Scientist: The target is the Sigma D regulator from Alteromonadaceae: MLNQVEIAKQRWGGANKTIDAWLDERRQLLIKYCQLAGVNGQTQAALPDMADVDEFCSILMDYLSVGHFEVYEMLVSDDSEGLKLKQQIFPRISKTTDLALDFNDKFTENFNADNAQSFDTDITRLGEALVDRFELEDQLIQHIHVTVNDTVPS

The starting design is a 65-residue minibinder: SLLEEYLRKVRIYEAQLRRYQKLAAAHPEPGDANRREIESRRARLERMAAQLRDLLAEVIRAAAQ

Structure prediction before any mutation:
Amino acid sequence: MLNQVEIAKQRWGGANKTIDAWLDERRQLLIKYCQLAGVNGQTQAALPDMADVDEFCSILMDYLSVGHFEVYEMLVSDDSEGLKLKQQIFPRISKTTDLALDFNDKFTENFNADNAQSFDTDITRLGEALVDRFELEDQLIQHIHVTVNDTVPS
Amino acid sequence: SLLEEYLRKVRIYEAQLRRYQKLAAAHPEPGDANRREIESRRARLERMAAQLRDLLAEVIRAAAQ
């Protein structure tokens, strides 16, 4: 019969692989963001190609979906401390999700002269939201690492 | 709110579904790499749809209170 320690080890082993893959996706998202935002630092001739914007939006949506559907539930312990952390952090993550979804809706399959005019502003706001999001997600990661270490080493 | 969480996740799901449909239509005879990606996206969409069904049931239950 599995006890609480054995259940935590099984859960953490699978969570480690999923979290590692998710953080690799975060790195790819940042690389693509910098490539896309760097083009916006050019003169008027450096407008992004629609295909590059679509690729970025695809990676962005992949990152959001893995977080919301797969990772966040792994990062929140089932005790009162985990629930309190969830209540403090998830609404703030959700605000950054809404901004990223609005960016995706505005630019994917709809990148044209009207939308391109706001692109510099919107990509900059998205970048700041992503930084905020990563800090919040890192607090969740740190929480679960502390919880697992306290359970296992003792 | 629970409804807002459901609607947000639906938006994510719909974006991922659209990308899957485009990828599958673009590669009717996919090579190994594209076939693996198409299959992976399909499997993920199936898990997301199951989670959305459960969440919708929660939304409806909460609204009935």

How does it sit on the target?

Colleague: All structures and binding effects here are computed, not measured. The binder lays two helices against a largely helical, acidic surface. On helix 1, I12 nestles among the target's S65, H68, F69 and L101, while A15 and Q16 meet its M61. Binder residues R8, R11 and K22 form salt bridges along the site. From helix 2, M48, Q51 and L52 gather around the target's F69, and R41 and R44 pair with its D62 and E70, respectively.

Scientist: What does E5D+R19I do?

Colleague: It scores above the start and becomes the running best. On helix 1, R19 lies against the target's C57 and S58 and hydrogen-bonds to N104 and T108. I19 instead rests on S58 and M61, and the binder's Q16 gains a hydrogen bond to the M61 backbone. Position 5 makes no lasting contact either way. Nonpolar packing on methionine may explain the gain, though the two changes are not separated.

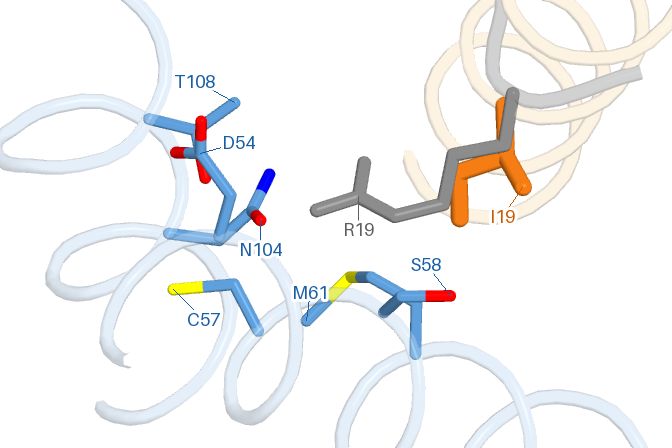
R19I, with the old side chain gray, the new one orange, and target residues including S58, M61, N104 and T108 blue. Here and below, any dashes link polar atoms that lie close in one sampled model; the discussion ignores those that don't recur across predictions.

Scientist: And R11T+I19M on top of that?

Colleague: That underperforms badly in silico, with no reliable placement on the target. Threonine is probably too short to reach the target's L101 as R11 does, and it cannot replace the salt bridges to D102 and D105. Methionine also puts a more flexible chain at 19, so either change could contribute.

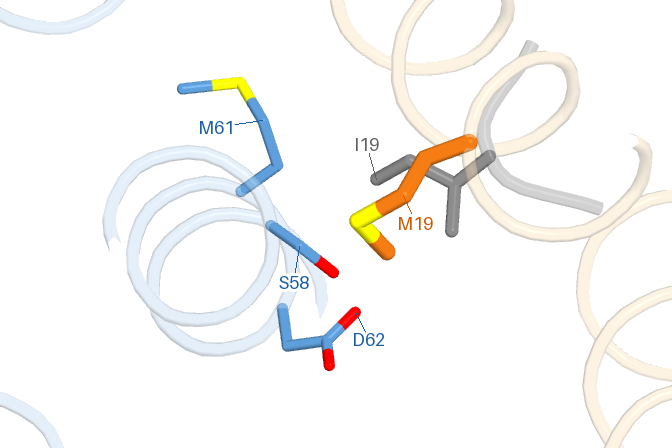
I19M laid onto the earlier design's pose, beside target residues S58, M61 and D62.

Scientist: How does R8I fare?

Colleague: It is expected to enhance affinity, and it is carried forward. R8 touches the target's S94 and T97 and forms a salt bridge with D98, whereas I8 simply sits against T97 and D98. The binder's R11 now pairs with D98, and its R18 gains contact with the target's E109. Having a neighbor take over the acid may be what makes a compact, uncharged residue workable here.

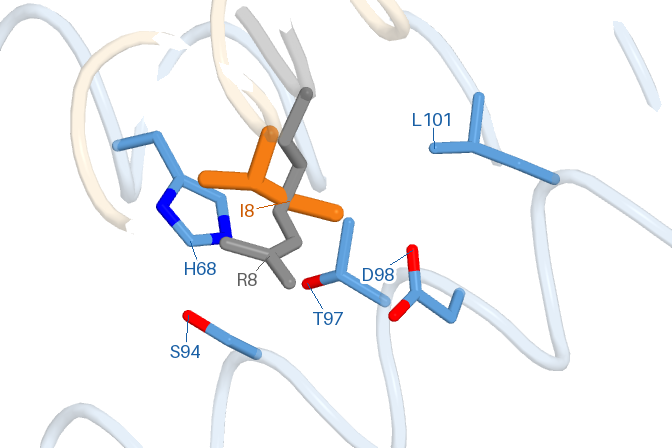
R8I near target residues S94, T97 and D98.

Scientist: What about I12A+R18K?

Colleague: It scores far below the running best, and no credible complex emerges. I12 fills the space among the target's S65, H68, F69, T97 and L101, where alanine would probably leave a cavity. Lysine keeps the charge of R18 but may meet the target's E109 differently. I suspect the lost packing, although neither change is isolated.

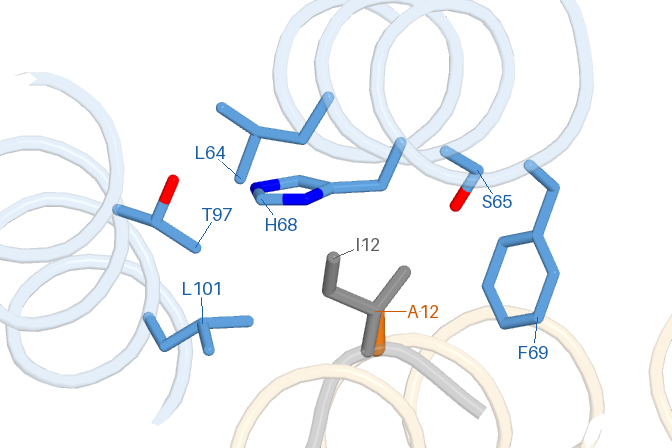
I12A among target residues S65, H68, F69, T97 and L101.

Scientist: What happens with I8R+A62E?

Colleague: It scores about level, so the running best keeps I8. R8 again lies along the target's S94 and T97 and pairs with D98, which the binder's R11 gives up. The binder's K22 gains a salt bridge to the target's E109. Position 62, on helix 2, has no stable contact before or after. The gains and losses may simply offset each other.

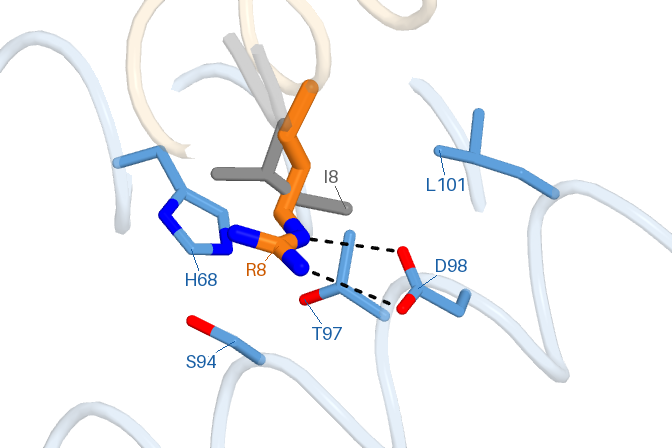
I8R beside target residues S94, T97 and D98.

Scientist: And R44E alone?

Colleague: That is predicted to bind far more weakly, with no dependable pose. In the running best, R44 on helix 2 forms a salt bridge with the target's D62. Glutamate would turn that attraction into repulsion between two acids, a likely reason why one change costs so much.

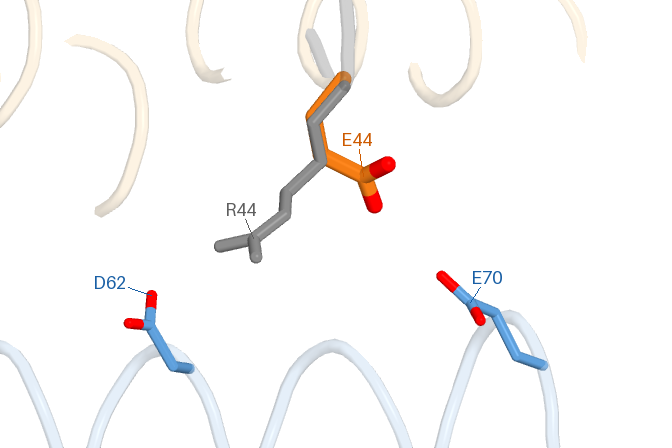
R44E laid onto the earlier design's pose, with target residues D62 and E70.

Scientist: How does I8R+Q51V compare?

Colleague: It underperforms the running best in silico. R8 again takes the target's D98 from the binder's R11. On helix 2, valine still touches the target's F69, but its side chain cannot make glutamine's hydrogen bond to that residue's backbone. This pair alone cannot tell us which change is responsible.

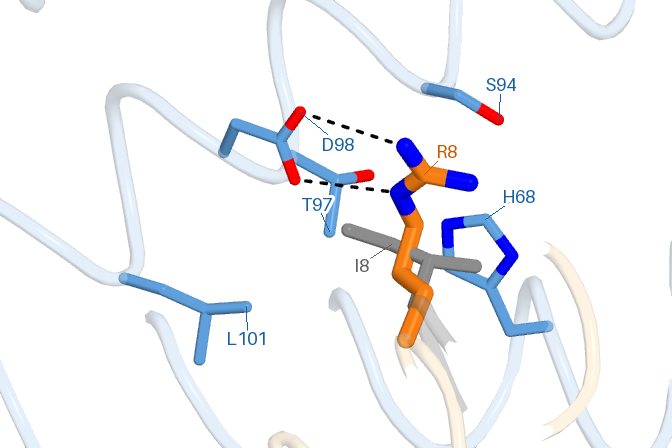
I8R with target residues H68, S94, T97, D98 and L101.

Scientist: And I8R+R53E?

Colleague: This one outperforms the running best in silico and replaces it. R8 recovers its contacts with the target's S94, T97 and D98, and the binder's K22 pairs with E109. Meanwhile, binder residues R11, Q16 and R18 lose their D98 salt bridge, M61 packing and E109 packing, respectively.

The design differs from the earlier E5D+R19I only by R53E, which points to that change as helpful. Yet position 53, on helix 2, holds no steady contact in either form, so the contacts do not explain why.

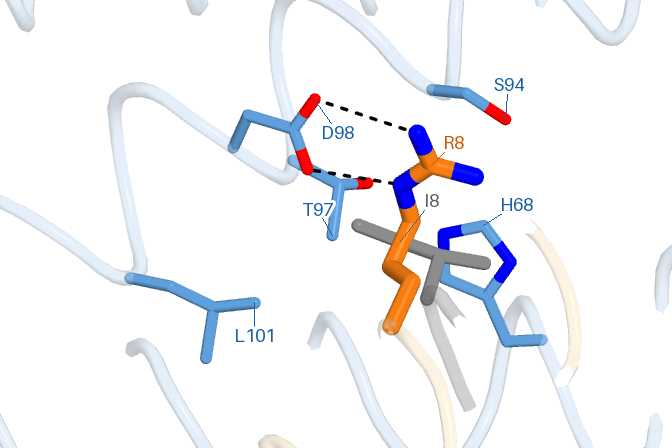
I8R facing target residues S94, T97 and D98.

Scientist: From there, what does A43E+Q51V give?

Colleague: Predicted binding is about the same, and neither change is kept. Position 43 on helix 2 does not engage the target as alanine or glutamate. V51 loses the backbone hydrogen bond to the target's F69 but stays against that residue, which hints that packing may suffice.

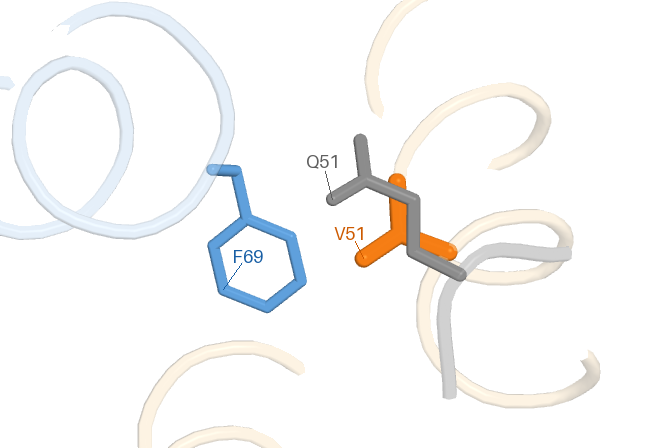
Q51V next to target residue F69.

Scientist: What about L7E+Q51V?

Colleague: It also scores on a par with the running best, which stands. Neither leucine nor glutamate at position 7 on helix 1 has a persistent target partner, and V51 again touches the target's F69 without the hydrogen bond. An added acid seems tolerable where it does not meet the target.

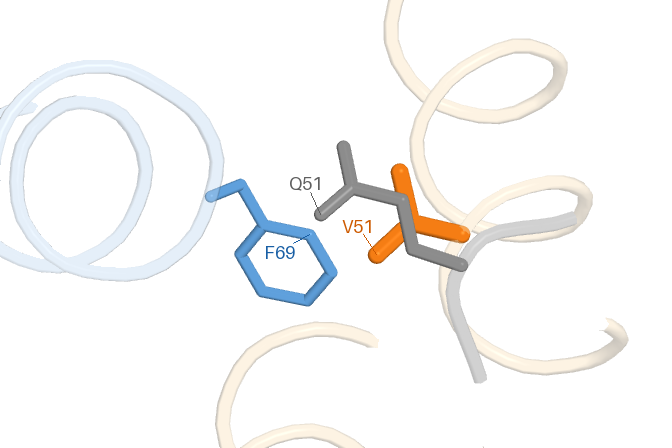
Q51V with the target's F69.

Scientist: What does I19N do?

Colleague: It is expected to reduce affinity. Asparagine only grazes the target's S58 and M61, where isoleucine sits snugly. The binder's Q16 gains packing on M61 but loses its hydrogen bonds to the M61 backbone and S65, and its K22 loses a salt bridge to the target's D54. A polar amide apparently suits this patch less well, and isoleucine may also help seat its neighbors.

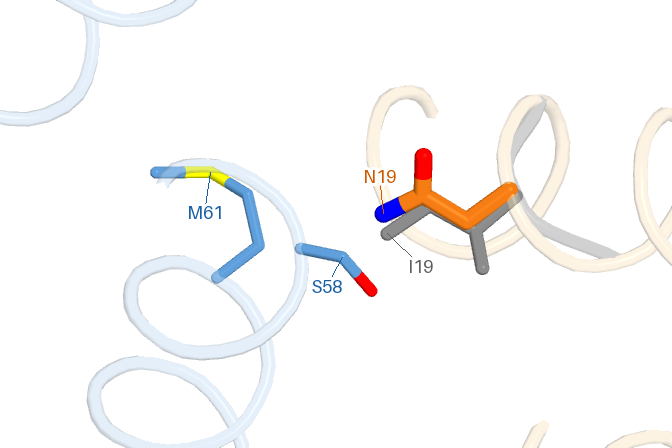
I19N beside target residues S58 and M61.

Scientist: How about R8H+Q51K?

Colleague: The pair scores below the running best. H8 still touches the target's S94 and T97 and hydrogen-bonds to S94 and D98, but the salt bridge is gone, as expected for a mostly neutral side chain. K51 preserves both the packing and the backbone hydrogen bond at the target's F69. Lost charge at 8 is at most a partial explanation, since isoleucine scores well without it, and the lysine could also matter.

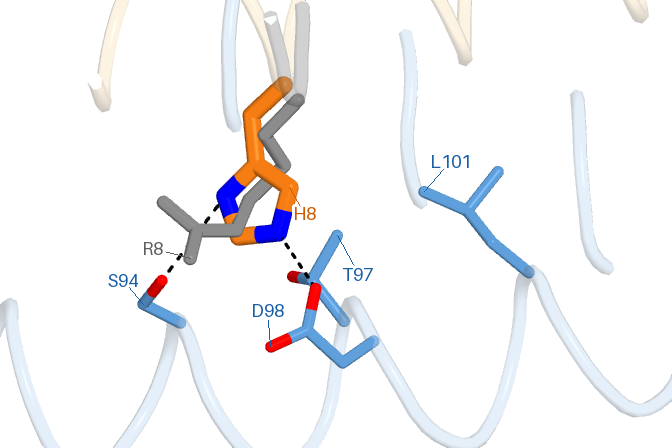
R8H near target residues S94, T97, D98 and L101.

Scientist: And R8D+I12W?

Colleague: Modelled binding is much weaker, and the binder has no clear position on the target. Aspartate would put a negative charge by the target's D98, the partner of R8. Tryptophan may be too bulky for the space I12 occupies among the target's H68, F69 and L101. Repulsion, crowding or both could be at work.

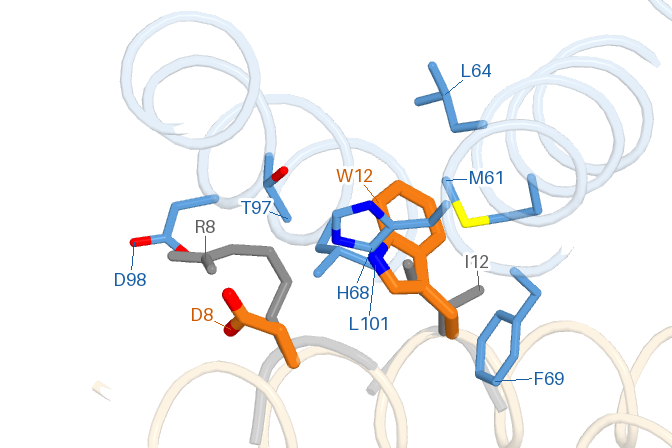
I12W and R8D among target residues including H68, F69, D98 and L101.

Scientist: What comes of R41E+A57R?

Colleague: It is expected to reduce affinity sharply, and its pose is too uncertain to read contacts from. Both changes are on helix 2, where R41 pairs with the target's D62 and A57 has no regular partner. Charge reversal near D62 is the likelier cause, echoing R44E, though A57R cannot be excluded.

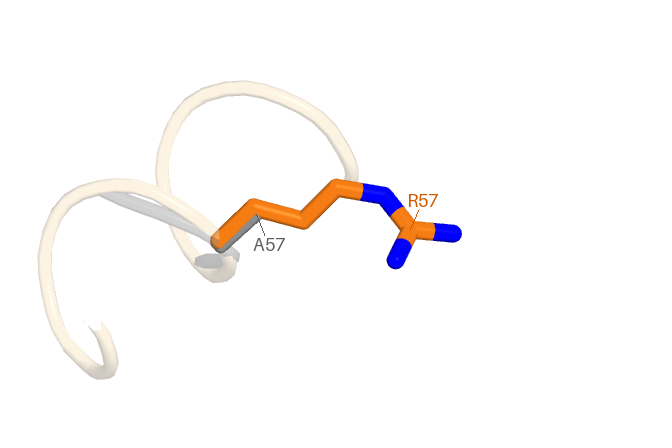
A57R laid onto the earlier design's pose, with no target residue close enough to be drawn.

Scientist: How does R8Y+Q51S do?

Colleague: It is predicted to bind more weakly. Tyrosine touches only the target's S94, giving up arginine's contact with T97 and salt bridge with D98. Serine remains against the target's F69 but loses the backbone hydrogen bond. The ring may fit position 8 poorly, but both changes remove contacts.

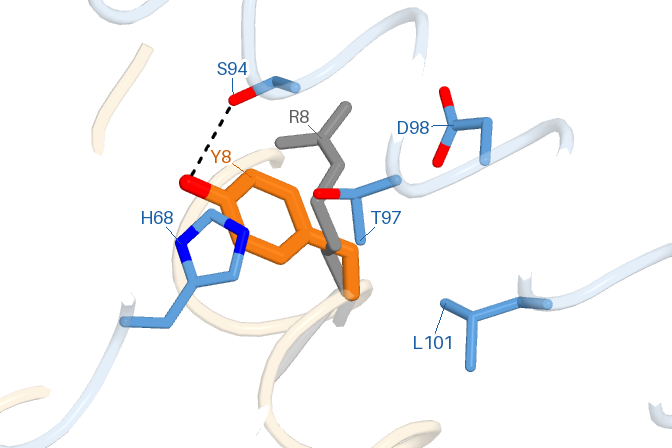
R8Y beside target residues S94, T97 and D98.

Scientist: And Q51V by itself?

Colleague: It scores about even with the running best, so Q51 stays. Valine keeps the packing on the target's F69 and drops the hydrogen bond, which therefore seems to add little. In hindsight, the decline with I8R+Q51V more likely reflects I8R, though the backgrounds differ.

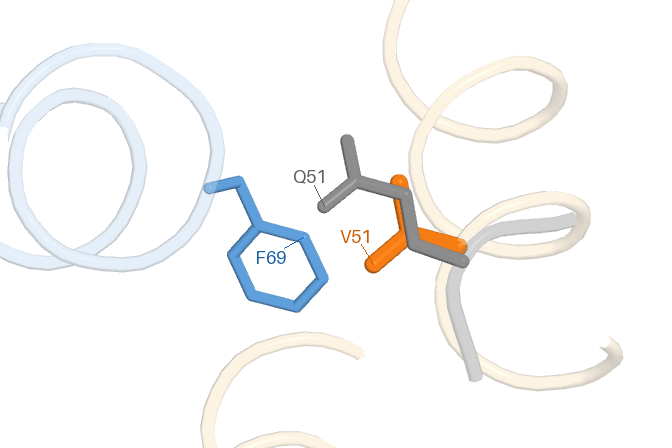
Q51V against target residue F69.

Scientist: Which design is best overall?

Colleague: The one carrying E5D+R19I+R53E, which scores far above the start and has a confidently predicted interface: SLLEDYLRKVRIYEAQLRIYQKLAAAHPEPGDANRREIESRRARLERMAAQLEDLLAEVIRAAAQ

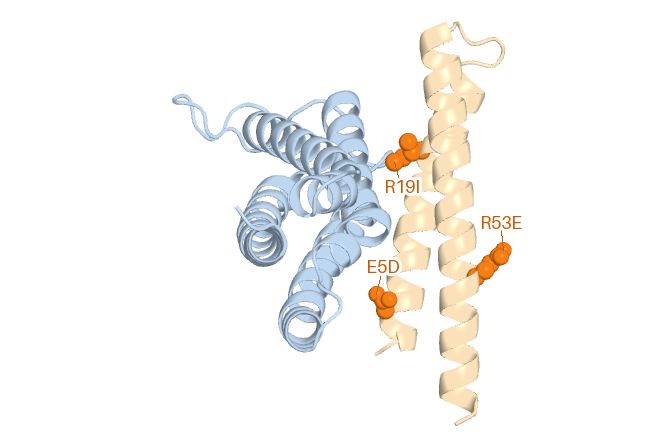
The whole final complex, with the target pale blue, the binder pale orange, and side chains that differ from the start as orange spheres.

Scientist: So what does this target want from a binder?

Colleague: The predictions favor a fitted nonpolar center flanked by positive charges. On helix 1, that means isoleucine at 12 against the target's H68, F69 and L101, and isoleucine at 19 against its S58 and M61, with the binder's Q16 hydrogen-bonding between them. On helix 2, M48, L52 and either glutamine or valine at 51 cover the target's F69.

Around that center, they favor arginines at 41 and 44 for the target's D62, and at 11 for its D102 and D105. Position 8 accepts isoleucine or arginine, while designs with histidine, tyrosine or aspartate there score lower, each alongside another change. Glutamate at 53 is favored without any steady contact.

The clearest things to avoid are an acid at 44 and asparagine at 19. Paired changes also argue against an acid at 41, losing R11, and making position 12 much smaller or larger.